Designing a minibinder against a Gigaspora thioredoxin-like protein

Our target was a thioredoxin-like protein from the fungus Gigaspora, or possibly a single domain of it. Here is its sequence: MSVGTVVSQPISDLNFVKGDSVCIGDSSNPVPVLVIEFWATWCPPCRASIPHLTKVQEKFKNVTILGVTYEKGVDKITEFVNGMGDQMNYTVAVDINETAKNAIFTPSGARGIPRAFILVKNKIVWSGHPMDEAFETELQKAVEQADSTA

The starting point was a largely helical minibinder of 72 residues: GLTQEEYEALPFEEKSRILEELVKSPEYAEAYRKAPGGPEAYVSPEDFAEARANMPPEMREIFAAFDAFRAQ

Computed backbone of the complex, before any changes:
């Protein structure tokens, strides 16, 4: 059950192909607002979400958007991300050991990708499709939560 | 309908709009009608390959680019 759950086991084994490294669930230095979006290069609705996530990242500079894929083939994934250039302008990592998949995606009961999770200081406050109208509304609420608990 | 080549030649914004329309369409959902959870039930590339075979020809043309990109 994901919403309301604190991610307390650090996930630090992601392979970052774009952006600075992020440790999901770091209790000593938690990310104030983190969006984890599970995606894959072969997934048409995931690709449709990419420009939207880029615009959201531009709009919410105090949020870290992290695209996570458990797709195999780091080289081809890197090629895809590089080819997208500024059209895919947020943090992207490969979940080469499926640690994030097994800790977050699968236990949430999500049936497929794309799937986004909004975390406030490692607590999951929302999950859903990144193109859902609620995504940006819930992200704004998460930013306000993070500011009020500082 | 658009060929793969014609689609790839479009400006990014137009390609993005077309892709969004396609993935939200009833034809896309029908291609996955046997998969649990409909279009959101993608956990593997095999799921996509099976669904793509059931898509209208125009949609198959556009989605063929996703595989061609991987080869480059």
């Amino acid at each position: 059950m994901s919403v309301g759950t604190v991610v307390s086991q650090p996930i630090s084994d992601l392979n970052f192909v774009k952006g600075d490294s992020v440790c999901i669930g770091d209790s000593s230095n938690p990310v104030p607002v983190l969006v984890i979006e599970f995606w894959a290069t072969w997934c048409p609705p995931c690709r449709a979400s990419i420009p939207h996530l880029t615009k959201v990242q531009e709009k919410f500079k105090n949020v870290t958007i992290l695209g996570v894929t458990y797709e195999k083939g780091v080289d081809k994934i890197t090629e895809f991300v590089n080819g997208m250039g500024d059209q895919m302008n947020y943090t992207v990592a490969v979940d080469i050991n499926e640690t994030a998949k097994n800790a977050i995606f699968t236990p949430s009961g999500a049936r497929g990708i794309p799937r986004a999770f909004i975390l406030v200081k490692n607590k999951i406050v929302w999950s859903g499709h990144p193109m859902d109208e609620a995504f940006e509304t819930e992200l704004q609420k998460a930013v306000e939560q993070a500011d009020s608990t500082a | 309908g658009l060929t793969q080549e014609e689609y790839e030649a479009l400006p990014f914004e137009e390609k993005s709009r077309i892709l969004e329309e396609l993935v939200k369409s009833p034809e896309y959902a029908e291609a996955y009608r046997k998969a649990p959870g409909g279009p959101e039930a993608y956990v593997s590339p095999e799921d996509f390959a099976e669904a793509r075979a059931n898509m209208p020809p125009e949609m198959r043309e556009i989605f063929a680019a996703f595989d061609a990109f991987r080869a480059q």

The site centred on the target's W42, C43, P44 and P45, a tryptophan, a cysteine and two prolines that offered a mostly nonpolar surface. To one side lay the target's R47, P51, F80 and M84, and to the other its loop from R111 to I113.

Both the structures and the binding changes were computed, not measured. Each design was made from, and compared with, the best one so far, which I'll call the parent sequence. All mutations were in the binder.

1. We began with V43L, at a loop valine that only grazed the target's W42, Y70, R111 and G112. Predicted binding after V43L was much weaker. The binder could no longer be placed with confidence, so there were no new contacts to inspect. Perhaps the longer leucine fitted poorly between the loop and the target.

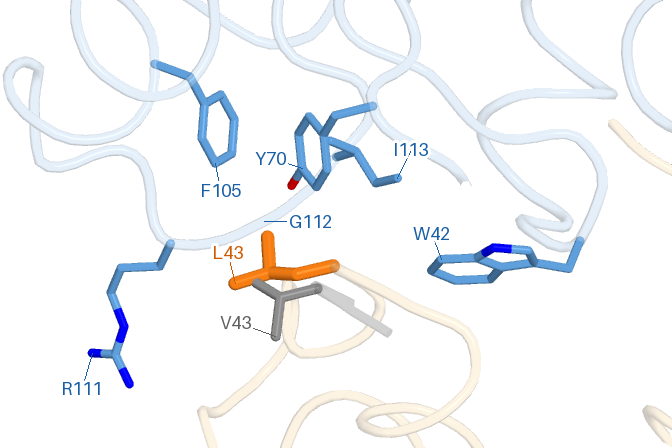
V43L is shown near the target's W42, Y70, F105 and R111, with the old side chain gray, the new one orange and target residues blue. Each close-up shows one of several predicted models, with close polar atoms joined by dashes; the text goes by what most predictions agree on, which may be fewer bonds.

2. P36E put glutamate in place of a loop proline that had no consistent contact with the target. The variant's computed affinity, compared with that of the parent sequence, was far lower. No reliable arrangement of the complex emerged. Proline restricts the backbone, so this one may have helped shape the loop.

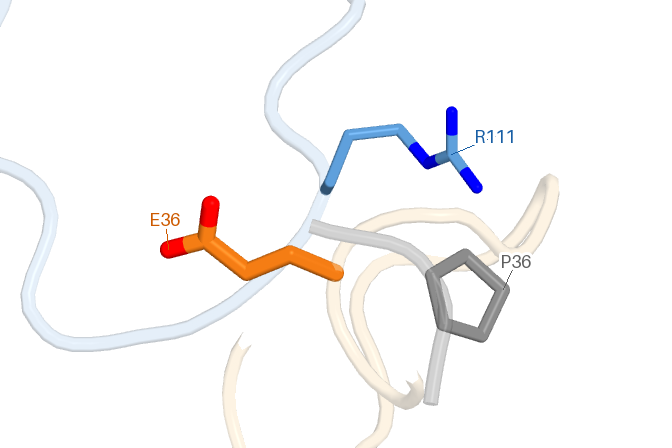
P36E is shown with the target's R111, the variant laid onto the earlier design's pose.

3. F48M exchanged a phenylalanine in helix 4, which rested against the target's W42 and P44, for methionine. Placed in the parent sequence, it shifted modelled binding very unfavorably. The binder's position became uncertain, and a flexible chain was plausibly a poor substitute for a flat ring against tryptophan and proline.

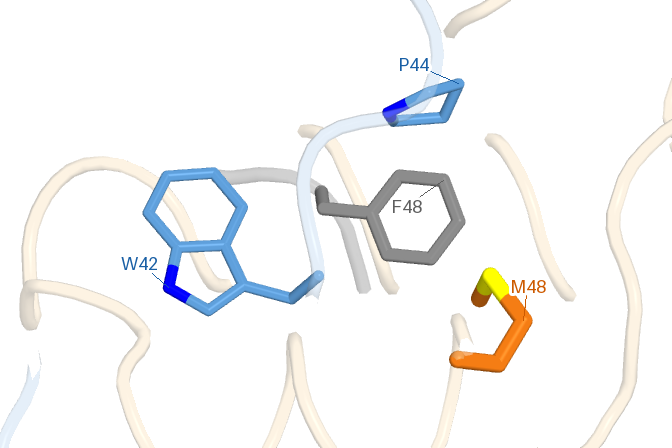
F48M is shown with the target's W42 and P44, the variant laid onto the earlier design's pose.

4. In helix 5, F66E replaced a phenylalanine lying against the target's P44 and R47. Introduced into this binder, it was a setback for predicted binding. Glutamate can pair with arginine, but there was no dependable structure to show such a pair. Losing the ring's nonpolar surface probably cost more than the charge could repay.

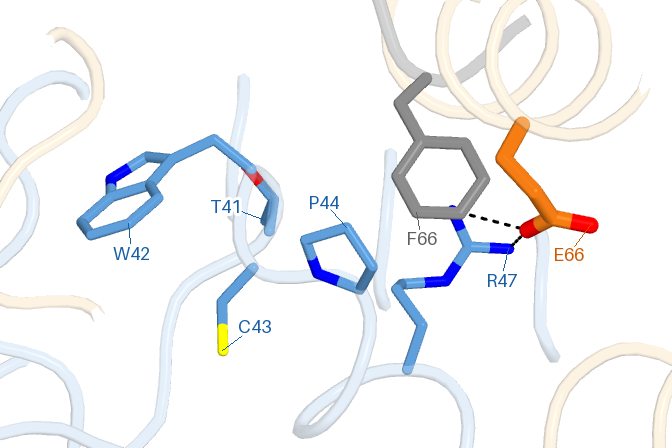
F66E is shown near the target's W42, P44 and R47.

5. S16N enlarged a serine in helix 2 that just reached the target's P51. Binding after S16N was predicted to be stronger. The asparagine settled against P51, suggesting that its extra length closed a small gap. This design became the parent sequence.

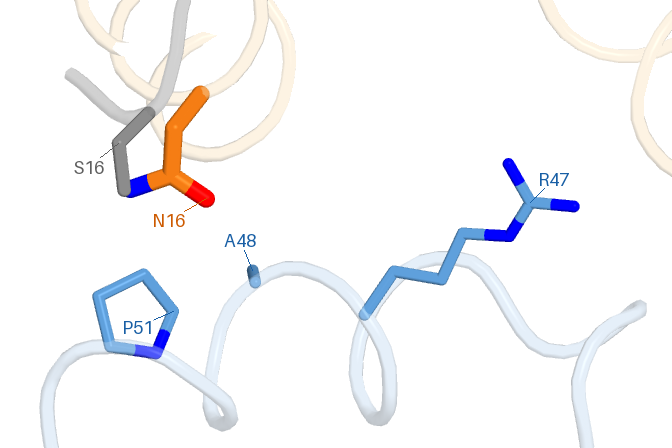
S16N is shown beside the target's R47, A48 and P51.

6. Next came N16S, V23G and Y42L together. The binder's N16 had met the target's P51, V23 had covered the target's P44 and P45, and Y42 had brushed its W42 and R111 to I113. The variant's modelled affinity was far lower than the parent sequence's, and its placement was unreliable. Returning to serine undid the previous gain, and glycine may have removed packing and loosened helix 2, but we could not divide up the blame.

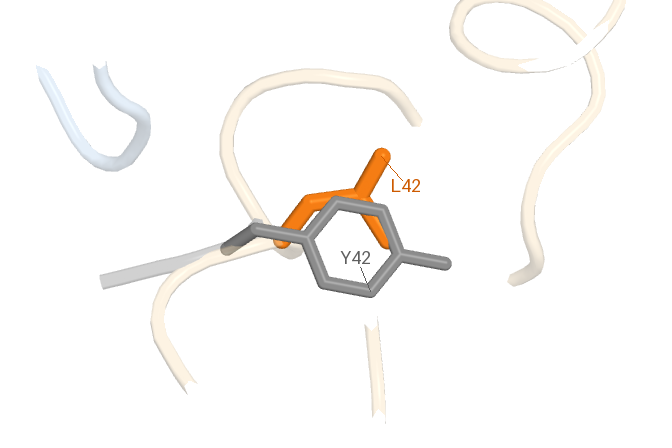
Y42L is shown, with no target residue close enough to draw.

7. A35E, P36K and G38P changed three loop residues, none in steady contact with the target. Placed in the parent sequence, they shifted predicted binding very unfavorably. There was no trustworthy complex to explain why, although removing one proline and adding another could have reshaped the loop.

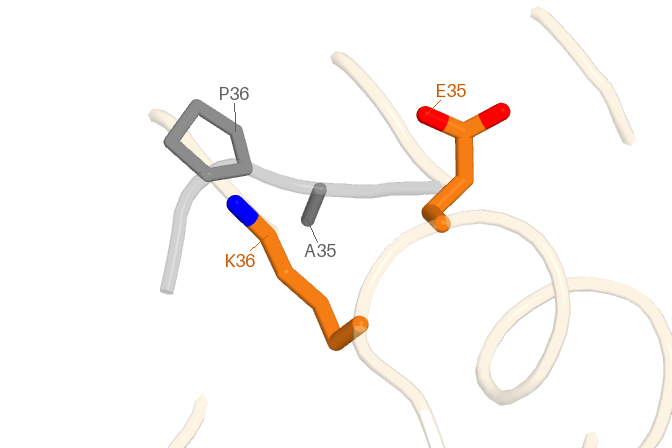
A35E and P36K are shown, with no target residue near enough to draw.

8. G38P was then made alone, at the loop glycine that lacked a regular partner on the target. Introduced into this binder, it was a large setback for computed binding. Again the binder could not be confidently positioned. Glycine allows backbone shapes that proline forbids, and in this sequence context the loop may have needed one.

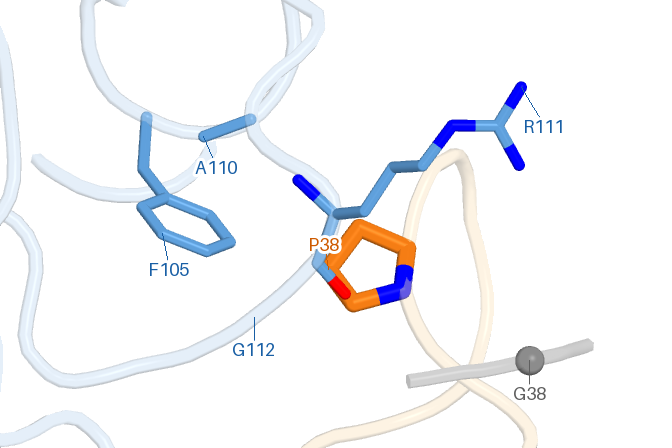
G38P is shown with the target's F105, A110, R111 and G112, the variant laid onto the earlier design's pose.

9. F48E put an acid in place of the ring that lay on the target's W42 and P44. Predicted binding after F48E was weaker. Glutamate still reached both residues, but the binder's L19 lost the target's P44, and its F66 lost the target's W42. On its own, the mutation seemed to loosen packing elsewhere.

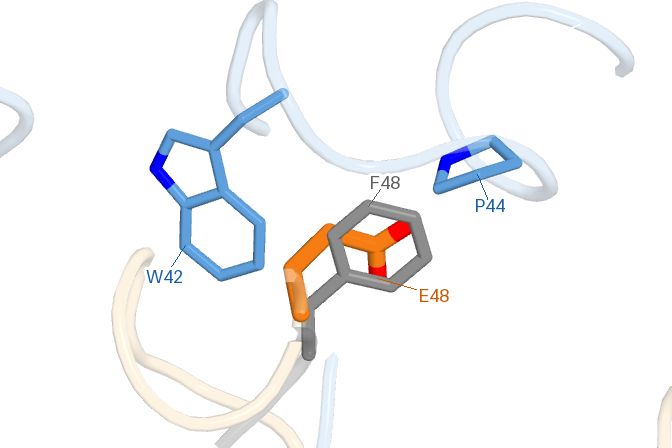
F48E is shown beside the target's W42 and P44.

10. E40D shortened a loop glutamate that skimmed the target's R111 and G112. The variant's expected affinity, compared with that of the parent sequence, was about the same. Aspartate leaned on R111, and the binder's F69 picked up the target's T41. Those contacts brought no clear benefit, perhaps because the position's chemistry had changed so little, and the mutation was not kept.

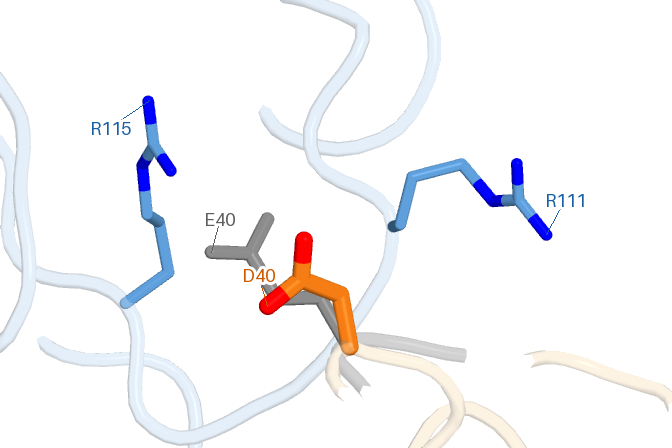
E40D is shown near the target's R111 and R115.

11. F12N, N16S and R70L came together. The binder's F12 had sat against the target's P51, M84 and Q87, N16 against P51, and R70 against the target's W42. Placed in the parent sequence, the trio shifted modelled binding very unfavorably, leaving no well-defined complex. Beyond undoing S16N, it may have stripped cover from a largely nonpolar patch, though neither F12N nor R70L was tested alone.

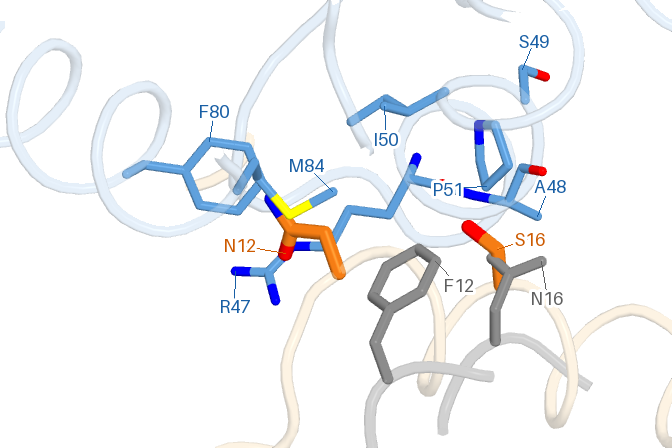
F12N and N16S are shown with the target's R47, P51, F80 and M84, the variant laid onto the earlier design's pose.

12. This design combined N16A, E20Q and F48L. On the target, the asparagine had contacted P51, the glutamate had lightly touched A48 and M131, and the phenylalanine had covered W42 and P44. Introduced into this binder, the set was a large setback for predicted binding. The binding geometry was uncertain. Smaller side chains at 16 and 48 may both have cost packing, while the role of E20Q remained unknown.

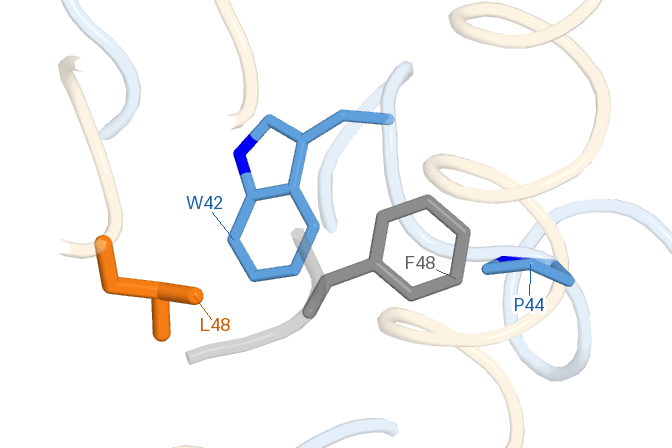
F48L is shown with the target's W42 and P44, the variant laid onto the earlier design's pose.

13. A41E replaced a loop alanine in faint contact with the target's R111. Computed binding after A41E was weaker. The glutamate only grazed the target's R111, G112 and I113, forming no salt bridge, and the binder's V43 lost the packing it had on the target's F105 in the parent sequence. The larger, charged side chain may have nudged the loop out of place.

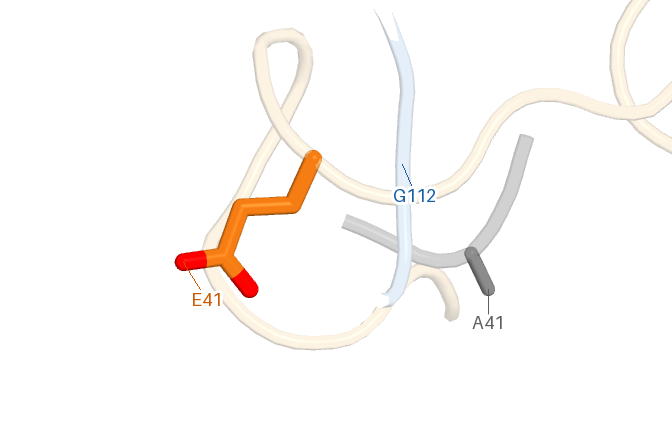
A41E is shown with the target's G112, the old binder laid onto the new pose.

14. Now consider F12D, V43N and F66Y. On the target, the first phenylalanine had covered P51, M84 and Q87, the valine F105, and the second phenylalanine W42, P44 and R47. The variant's predicted affinity was lower than the parent sequence's. New hydrogen bonds did appear, from the binder's N43 to the target backbone at R111, from Y66 to the target backbone at T41 and C43, and from N16 to the target's R47 and Q87. But D12 kept only Q87, N43 left F105, Y66 left W42, and the binder's L19 lost P44. The hydrogen bonds apparently did not repay the lost nonpolar packing.

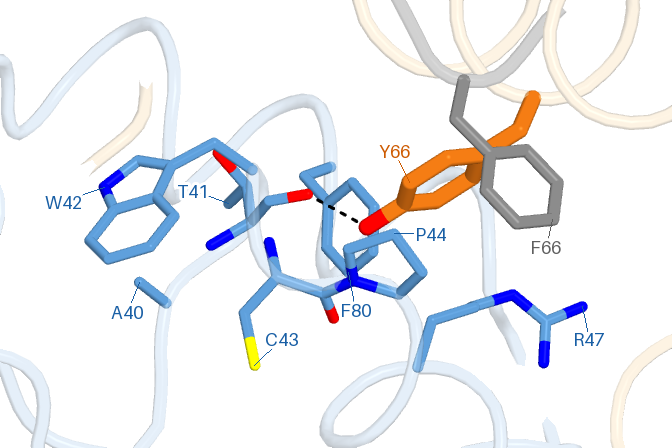
F66Y is shown with the target's T41, W42, C43, P44 and R47, the old binder laid onto the new pose.

15. A35E, G38P and F48E changed two loop residues without steady target contacts and the phenylalanine on the target's W42 and P44. Placed in the parent sequence, they shifted predicted binding very favorably. The binder's P38 now lay against the target's H129 and D132. Its neighbour P39 met the target's P45 and hydrogen-bonded through its backbone to H129, while the binder's E40 reached the target's G112. E48 kept W42, the binder's own P45 let go of it, and E35 had no steady partner. Since G38P and F48E had each hurt alone, the gain belonged to the combination. Possibly the change at 48 let the stiffened loop seat differently. This design became the parent sequence.

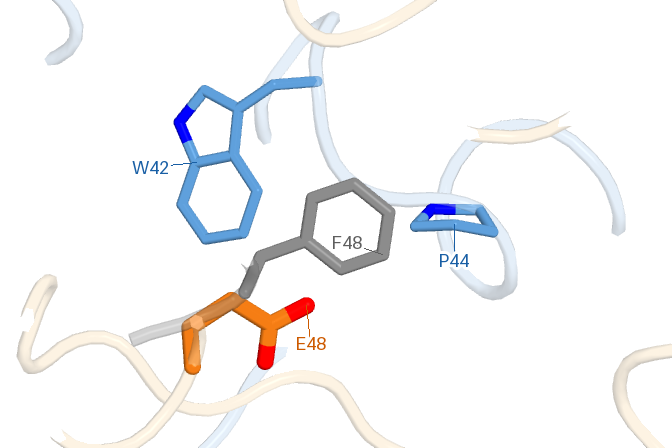
F48E is shown next to the target's W42 and P44.

16. E20V, P38S and F66D followed. On the target, the glutamate had brushed A48 and M131, the proline had rested on H129 and D132, and the phenylalanine on W42, P44 and R47. Introduced into this binder, the three were a large setback for modelled binding. V20 packed against M131 and D66 formed a salt bridge with R47, but S38 had no lasting contact. The binder's L19, P39 and E40 lost packing, and its R52 came close to the target's like-charged R47. Losing both the proline and the aromatic ring probably outweighed the gains, though their effects were not separated.

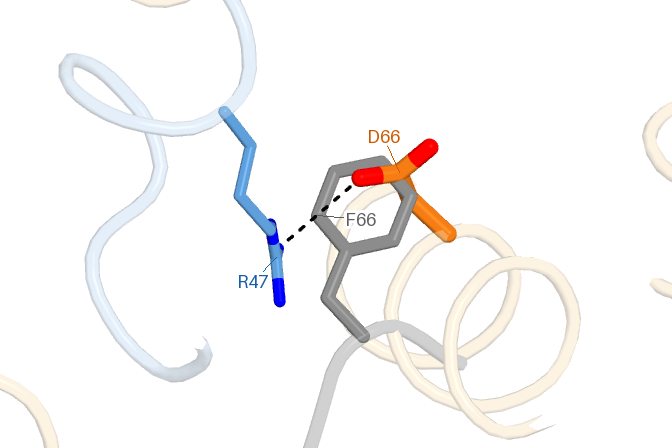
F66D is shown with the target's R47, the old binder laid onto the new pose.

The best overall was design 15, carrying S16N, A35E, G38P and F48E. It was predicted to bind far better than the starting design, and its interface was modelled with confidence. Here is its sequence: GLTQEEYEALPFEEKNRILEELVKSPEYAEAYRKEPGPPEAYVSPEDEAEARANMPPEMREIFAAFDAFRAQ

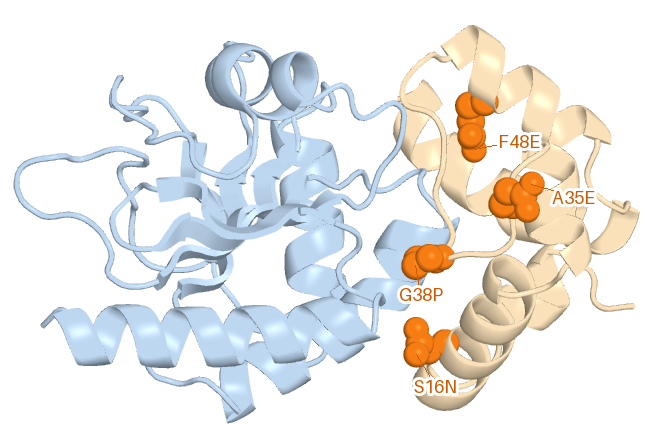
The whole final complex is shown with the target pale blue, the binder pale orange and the side chains that differ from the start as orange spheres.

So what did this target want? The predictions favored a broad nonpolar face. The binder's F12 covered the target's P51 and M84, its L19, V23, Y28 and F63 gathered around the target's P44 and P45, its F66 spanned the target's W42, P44 and R47, and its F69 reached the target's F80. Single mutations supported phenylalanine over glutamate at 66, and asparagine over serine at 16.

They also favored a closely seated loop, with prolines at 38 and 39 by the target's H129, a small alanine at 41 and a valine at 43. Those last two made backbone-to-backbone hydrogen bonds with the target's I113 and R111, respectively, while the binder's D47 formed a salt bridge with R111. Proline at 38 and glutamate at 48 were favored only together, alongside E35, whose contribution was never isolated.

The predictions argued against enlarging binder residues 41 or 43, removing P36, replacing F48 alone, or trading the phenylalanines at 12 and 66 for polar side chains, even in designs that gained hydrogen bonds or a salt bridge.